Researcher: The target is a phage ABA sandwich domain-containing protein from Paenibacillus: MTQVKDMTDQQLNMQLEILLGAKEDRHRKGNVIKGAYSVSPKDYCTDPAASLEVQTAAIKANGFKYSANLAKQFDWEGEMDYVNDMFHYGCISRFCDATPRERAEAAYMTLSSQD

The starting design is a 64-residue minibinder: MSVEELFEDFRRRLESVSADELPPLVDEFLRELAAASGSGDYVPPSEAIAILELVSKRQRARLS

Backbone model:
């Protein structure tokens, strides 16, 4: 199984669009269908506004899971107390400085696990 | 101050904070919250999610 961190920005943007309800355009490779239009996927991985949109959607789906997935991106020990399901305050502070790519990865991990 | 009063103060301060001042504001709030709640260095999930939502709302408003 491919880890999300191995996905290119383009792959992750496409997968997020699909998870949010868009369909791949069979005729224009790399595009998605939104209503009547074939459009490029939003750049969730680099555009701050797009990344915050998908963060909002992921929080709405599962705020705890999103927060935990985002915390894991920061590559430090003690980001969470997994026994008590609590977040280190430094980790929460870091959420404010999360990059668009970090938000997109956490959103993917959250939304893809909503089976 | 109570946890409830701290969150009310935080919401108010978020309305006027600049982008450069947002991270230090969050750090200050978290230290006050940890002290008031007695949870040591950790914050329970409901409060962590509430902070994330409040901060995200402010960041989105600034970009719109």
């Amino acid at each position: 199984m491919t880890q999300v961190k191995d996905m290119t920005d383009q792959q992750l943007n496409m997968q997020l669009e699909i998870l949010l309800g868009a369909k791949e355009d069979r005729h224009r490779k790399g595009n998605v269908i939104k209503g009547a239009y074939s459009v490029s996927p939003k750049d969730y991985c680099t555009d701050p506004a797009a990344s915050l949109e998908v963060q909002t959607a992921a929080i709405k789906a599962n705020g705890f899971k999103y927060s935990a997935n985002l915390a894991k991106q920061f590559d430090w020990e003690g980001e969470m107390d997994y026994v008590n399901d609590m977040f280190h305050y430094g980790c929460i502070s870091r959420f404010c400085d999360a990059t668009p790519r970090e938000r997109a990865e956490a959103a993917y991990m959250t939304l893809s696990s909503q089976d | 101050m109570s946890v409830e009063e701290l969150f009310e103060d935080f919401r108010r301060r978020l309305e006027s904070v600049s982008a450069d001042e947002l991270p230090p504001l969050v750090d200050e709030f978290l230290r006050e919250l940890a002290a008031a709640s007695g949870s040591g260095d950790y914050v329970p999930p409901s409060e962590a999610i509430a902070i994330l939502e409040l901060v995200s709302k402010r960041q989105r408003a600034r970009l719109s």

What does the site look like?

Modeller: The binder's helix 3 lies across target helices bearing I59, F64, Y66, I92, F95 and C96, while its helix 2 meets target Y89, I92 and S93. A short binder strand pairs with the target's M86–H88 strand. All structures and binding effects discussed here are predicted rather than measured. Each design is built on and compared with the best so far, called the parent.

Researcher: What does L30→R/Q59→Y do, in helices 2 and 3?

Modeller: That design is expected to be a much weaker binder. In the parent, L30 rests against target Y89, I92 and S93, and Q59 touches target L52 and hydrogen-bonds to the C96 backbone. The variant cannot be placed reliably. A charge in a greasy patch or a bulky ring replacing the amide could be responsible.

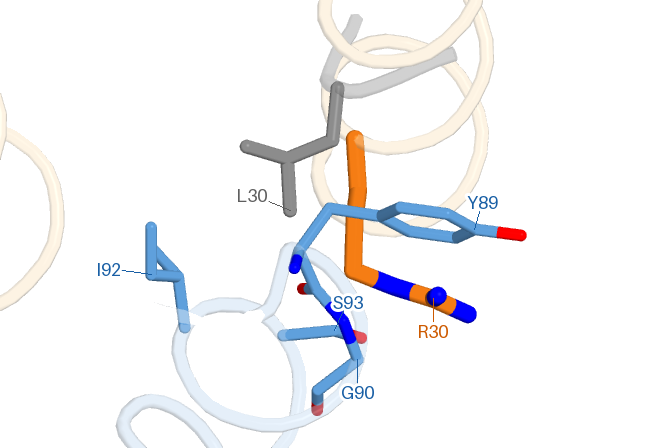
L30→R is overlaid on the parent's pose, with the old side chain gray, the new one orange, and target Y89, G90, I92 and S93 blue. Here and below, any dashes link polar atoms that lie close in one sampled model; the text follows the consensus of the predictions, so the two can differ.

Researcher: And P23→M, in helix 2?

Modeller: It gives a predicted gain and becomes the parent. Proline only grazes target S93 and D97, whereas methionine settles against both and against C96. Its longer, flexible side chain probably bridges a gap. Elsewhere, binder P45 gains target F87, while binder V26 and I49 lose target C96 and F64, respectively.

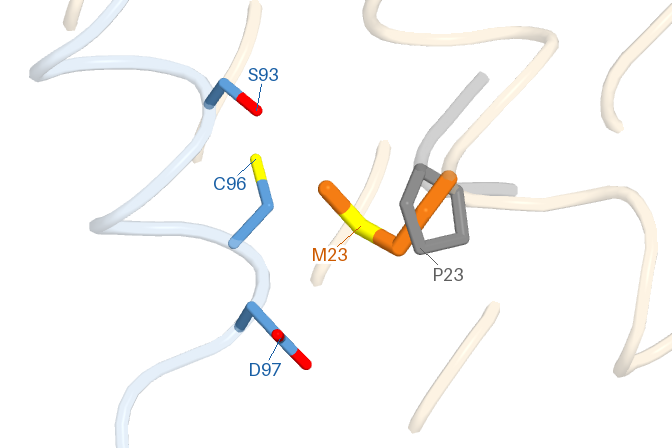
P23→M is shown beside target S93, C96 and D97.

Researcher: How does the binder's L52→F fare, in helix 3?

Modeller: It is predicted to bind much more weakly. Leucine sits among target Q55, I59, Y66 and F95. Phenylalanine keeps those neighbours and adds L70, while binder Y42 shifts its contacts. The ring may be too bulky or rigid for this pocket, despite touching more of it.

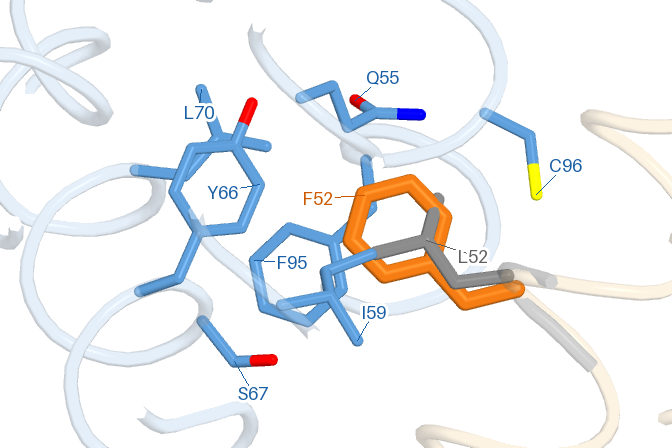
L52→F is shown among target Q55, I59, Y66, L70 and F95.

Researcher: What about P44→L/L52→K, in the strand and helix 3?

Modeller: The predicted loss is large. Binder P44 ordinarily touches target M86, but this design has no dependable placement. Burying lysine's charge in the mostly hydrophobic pocket around binder position 52 is a plausible cause, though the two substitutions are not separated.

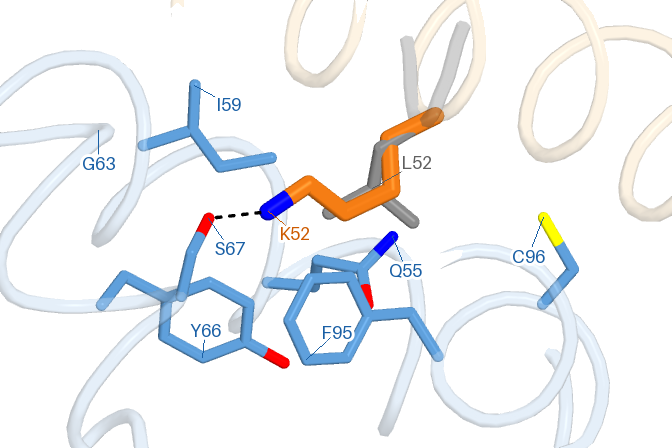
L52→K appears with target I59, Y66, F95 and C96.

Researcher: And Y42→R/S56→G, also in the strand and helix 3?

Modeller: This is expected to be a weaker binder. Tyrosine spreads over target M80, D81, M86, F87 and H88 and hydrogen-bonds to the G78 backbone; arginine retains only M86 and H88. Glycine gives up serine's hydrogen bond to target Q55 and may loosen the helix. Either change could contribute.

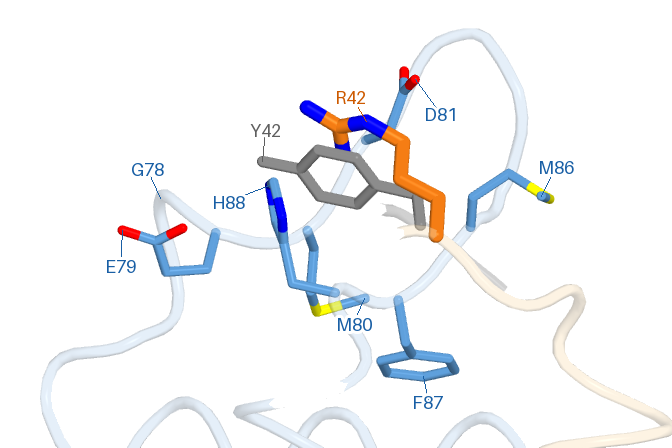
Y42→R, from the paired substitution, is shown with target G78, M80, D81, M86, F87 and H88.

Researcher: What happens with Y42→R alone?

Modeller: It too is predicted to bind more weakly, so the glycine is not needed for a loss. Of tyrosine's partners, arginine keeps just target H88. A flexible, charged chain apparently cannot replace the broad aromatic face.

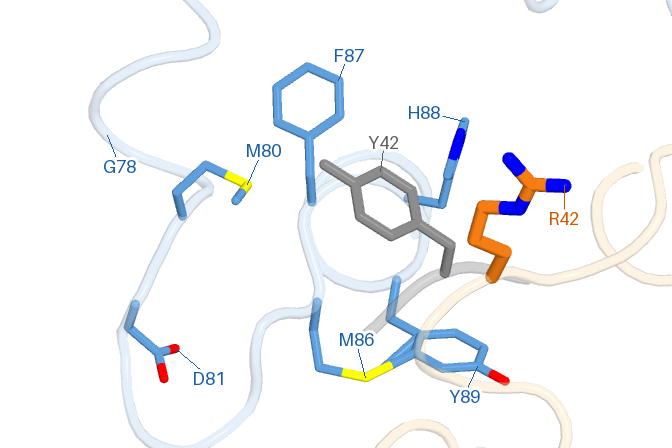
Y42→R alone is shown near target M80, D81, M86, F87 and H88.

Researcher: What does I51→M do, in helix 3?

Modeller: It brings a predicted loss. Methionine keeps isoleucine's contact with target I92 and reaches C96, but binder A48 loses target F87 and binder L52 loses target Y66. Although contacts also form elsewhere, the compact, branched isoleucine may seat this helix better.

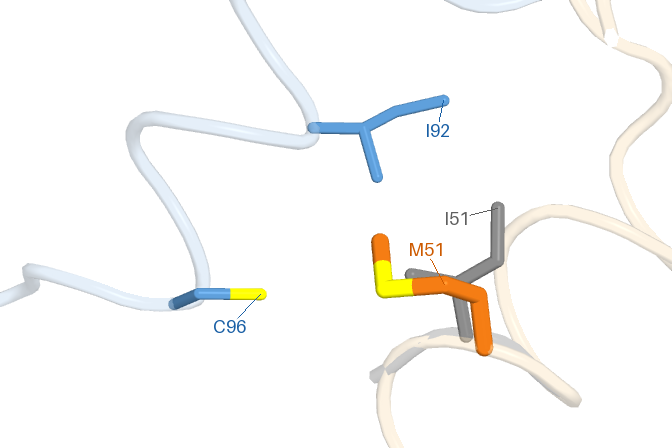
I51→M appears beside target I92 and C96.

Researcher: How about P45→R/E53→L, both in helix 3?

Modeller: The pair is predicted to bind more weakly. Arginine keeps proline's contacts with target F64, D85 and F87, adding a salt bridge to D85 and hydrogen bonds to S67 and the F64 and D85 backbones. Leucine touches target I59, as glutamate does. However, binder Y42 loses target G78 and M80, and binder S56 loses its bond to target Q55. The new polar contacts may not repay those losses and the cost of shedding water, but neither substitution can be singled out.

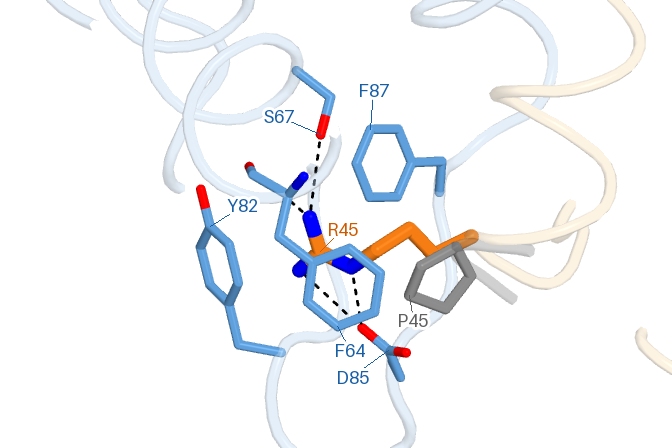
P45→R is shown with target F64, S67, D85 and F87.

Researcher: And I51→K?

Modeller: That is expected to be a much weaker binder, and its bound position is uncertain. Lysine puts a charge where isoleucine meets the target's hydrophobic I92. Together with the methionine result, this suggests that both shape and nonpolar character matter here.

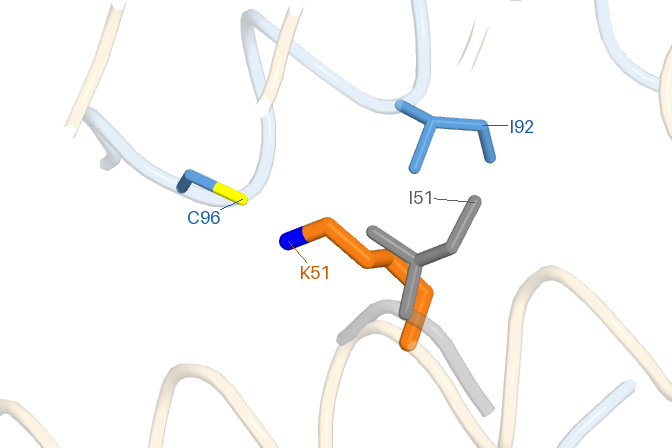
I51→K is drawn with target I92 and C96.

Researcher: What about I49→T, in the same helix?

Modeller: The result is a predicted loss. Both side chains lie against target G63, so the local contacts explain little, though binder Y42 also rearranges. Glycine leaves room on a helix surface, which the smaller, more polar threonine may cover less well.

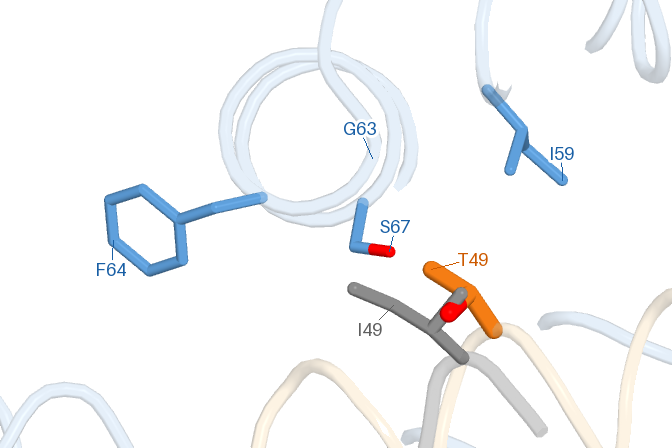
I49→T appears near target I59, G63, F64 and S67.

Researcher: What does S39→T do, in the loop before the strand?

Modeller: Predicted binding is about the same, and the parent stays. Serine has no lasting target contact, and threonine merely brushes target M86, so the extra methyl seems to have little to do.

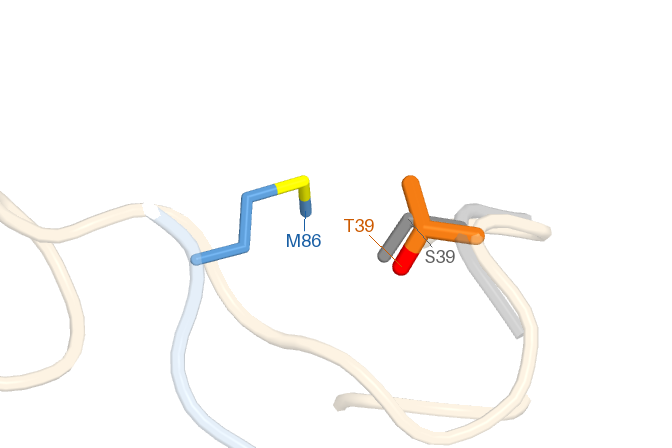
S39→T is shown beside target M86.

Researcher: And L30→A/D41→G, in helix 2 and that loop?

Modeller: This design is predicted to bind more tightly, and both substitutions join M23 in the parent. Alanine keeps target Y89 and I92 but releases S93. Glycine gives up aspartate's packing against target H88 and Y89 while preserving the backbone hydrogen bond to Y89. Binder V26 now reaches target I92 and S93, and binder R31 reaches Y89, although binder D27 loses its hydrogen bond to S93. Smaller residues may let helix 2 settle closer, but the credit belongs to the pair.

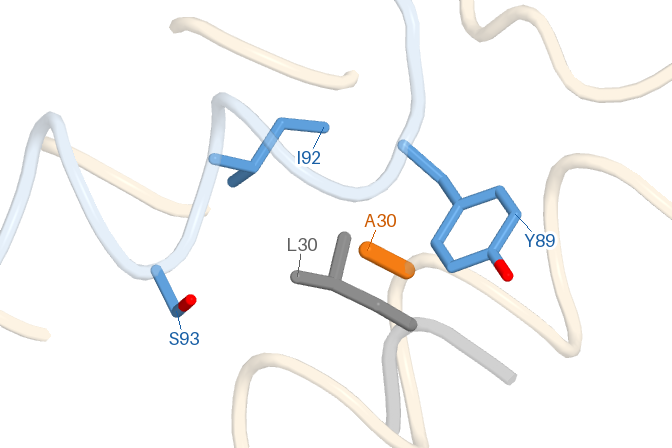
L30→A is shown against target Y89, I92 and S93.

Researcher: How does D20→R fare, in helix 2?

Modeller: It leaves predicted binding essentially unchanged and is not kept. Neither side chain makes steady contact with the target, which probably explains why reversing the charge matters so little.

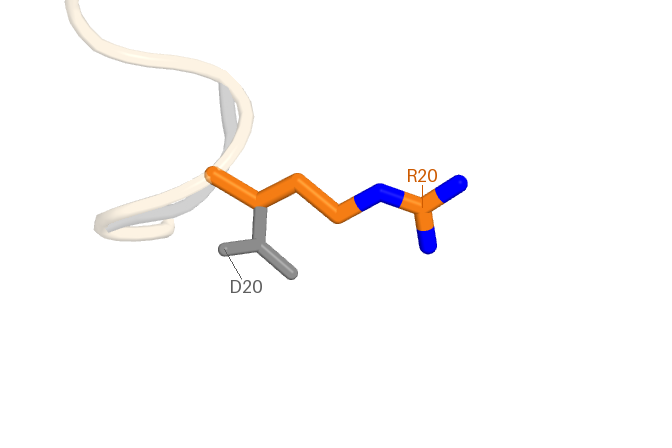
D20→R is shown with no target residue near enough to draw.

Researcher: What about P45→A, at the start of helix 3?

Modeller: It is expected to be a stronger binder and becomes the parent. Alanine retains target F64, D85 and F87 and adds a backbone hydrogen bond with D85. Proline lacks the amide hydrogen to donate such a bond. The earlier arginine design also makes it, however, so the bond alone guarantees nothing. Meanwhile, binder Y42 switches its hydrogen bond from target G78 to E79, binder S39 meets target M86, and binder S56 loses its bond to target Q55.

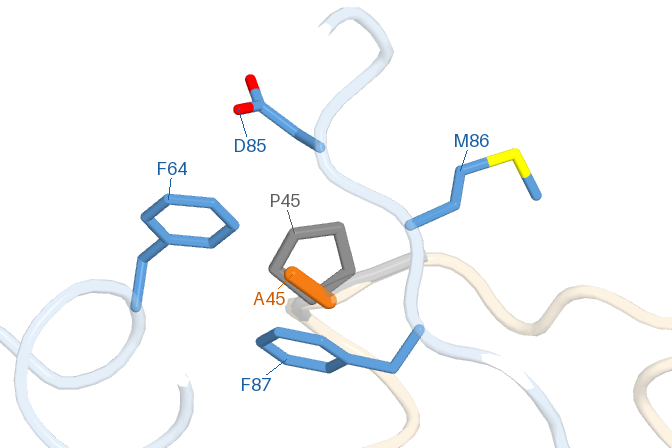
P45→A appears with target F64, D85, M86 and F87.

Researcher: And Q59→L, farther along that helix?

Modeller: That is a predicted loss. Glutamine hydrogen-bonds to the backbone of target C96, whereas leucine only skims target L52, C96 and R103. A nonpolar side chain cannot supply that bond, and it seems to gain too little packing in exchange.

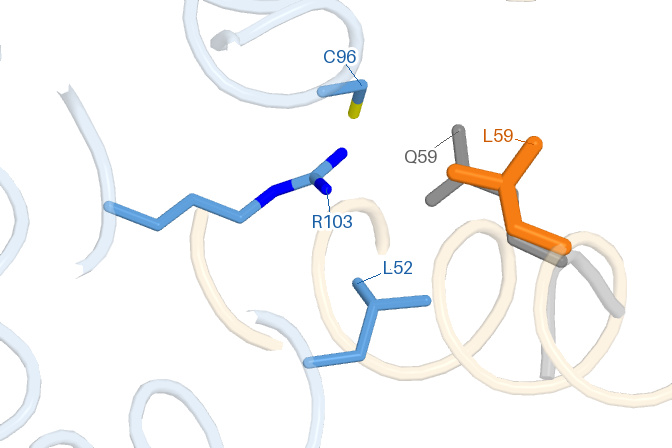
Q59→L is shown near target L52, C96 and R103.

Researcher: What does Y42→I do, in the strand?

Modeller: It is predicted to bind far more weakly. Tyrosine in this parent hydrogen-bonds to target E79 and covers E79, M80, D81, M86, F87 and H88. Isoleucine manages only a glancing contact with H88, suggesting that hydrophobicity is insufficient without the ring's reach.

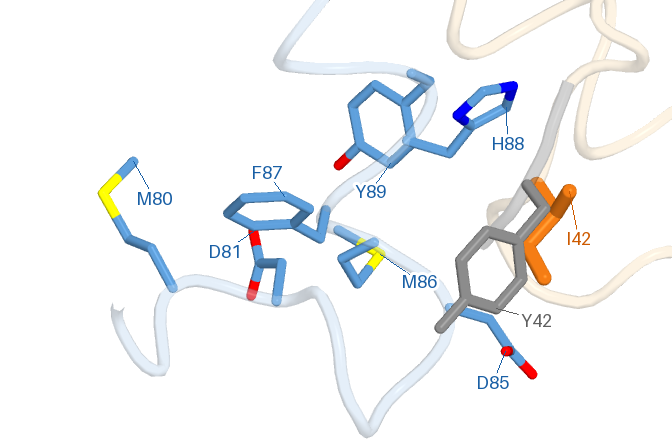
Y42→I is drawn among target M80, D81, M86, F87 and H88.

Researcher: How about S56→A, in helix 3?

Modeller: There is no appreciable predicted change, so serine stays. Its hydrogen bond to target Q55 is already absent in this parent, and either residue only grazes target L52 and Q55. Binder R60 loses its bond to target T56 at no evident cost.

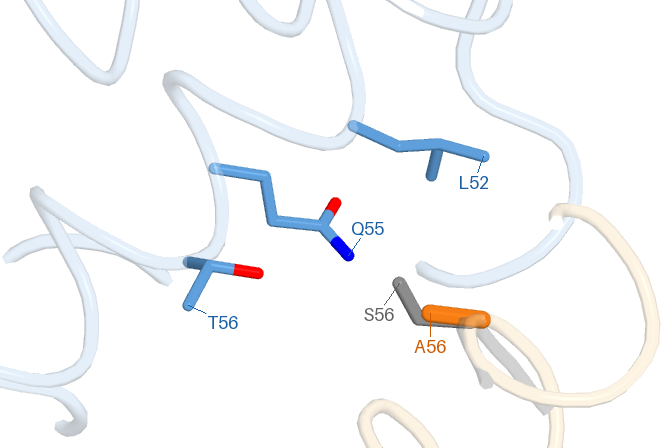
S56→A appears beside target L52, Q55 and T56.

Researcher: And Y42→A?

Modeller: This design is expected to be a weaker binder. Alanine touches only target M86, abandoning the E79 hydrogen bond and the rest of tyrosine's surface. The predicted loss is smaller than with isoleucine, perhaps because a methyl fits where a branched side chain is awkward.

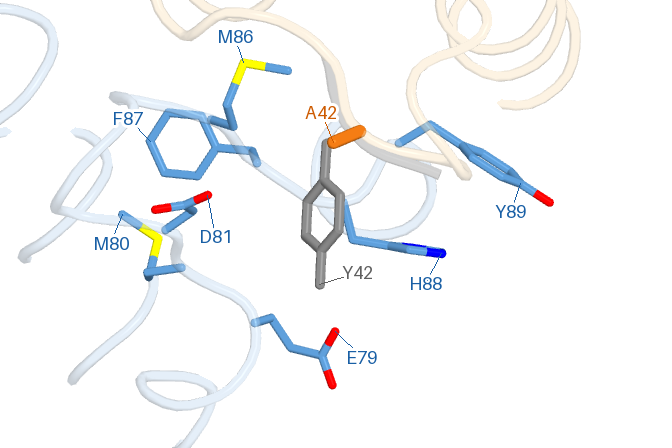
Y42→A is shown with target E79, M80, D81, M86, F87 and H88.

Researcher: What about P44→A, in the same strand?

Modeller: Predicted binding holds about level, and proline is retained. Its contact with target M86 becomes a light touch on D85 and M86, and binder V43 and A48 lose target I92. The contacts do not explain why this costs so little.

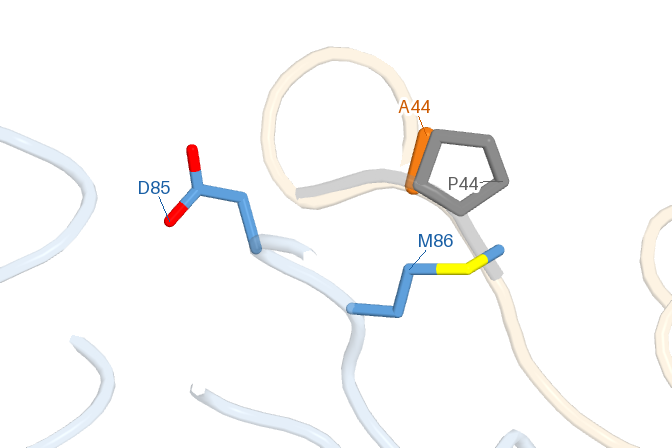
P44→A is drawn next to target D85 and M86.

Researcher: Which design comes out best overall?

Modeller: The one carrying P23→M/L30→A/D41→G/P45→A, which is predicted to bind much more tightly than the start, with a confidently modelled interface.

Its sequence is: MSVEELFEDFRRRLESVSADELMPLVDEFARELAAASGSGGYVPASEAIAILELVSKRQRARLS

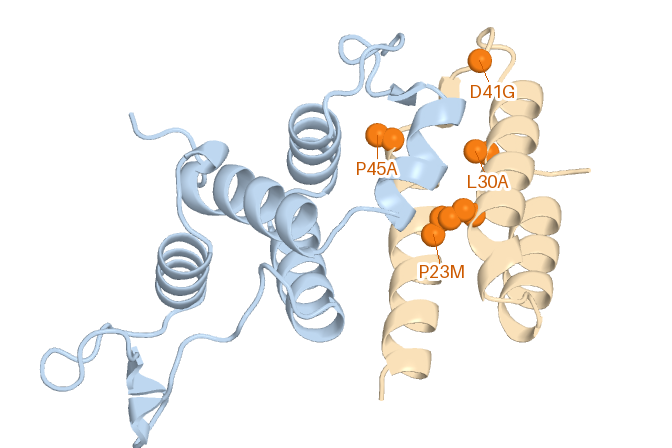
The final complex shows the target in pale blue and the binder in pale orange, with side chains that differ from the start as orange spheres.

Researcher: So what does this target want from a binder?

Modeller: The predictions favor tyrosine at binder position 42, spanning the target's E79–D81 loop and M86–H88 strand. Around it, binder G41, V43 and A45 make backbone hydrogen bonds to target Y89, F87 and D85, respectively. On helix 3, they favor medium-sized aliphatic residues, namely isoleucine at 49 and 51 and leucine at 52, along with alanine at 45 and a hydrogen-bonding glutamine at 59. On helix 2, they favor methionine's reach at 23, and alanine at 30 when paired with glycine at loop position 41.

Binder positions 20, 39, 44 and 56 tolerate the single substitutions tried. The predictions argue against replacing the tyrosine at 42, or using threonine at 49, methionine or lysine at 51, phenylalanine at 52 or leucine at 59. Positive charges at 30 and 52 also look risky, though that evidence comes only from paired substitutions.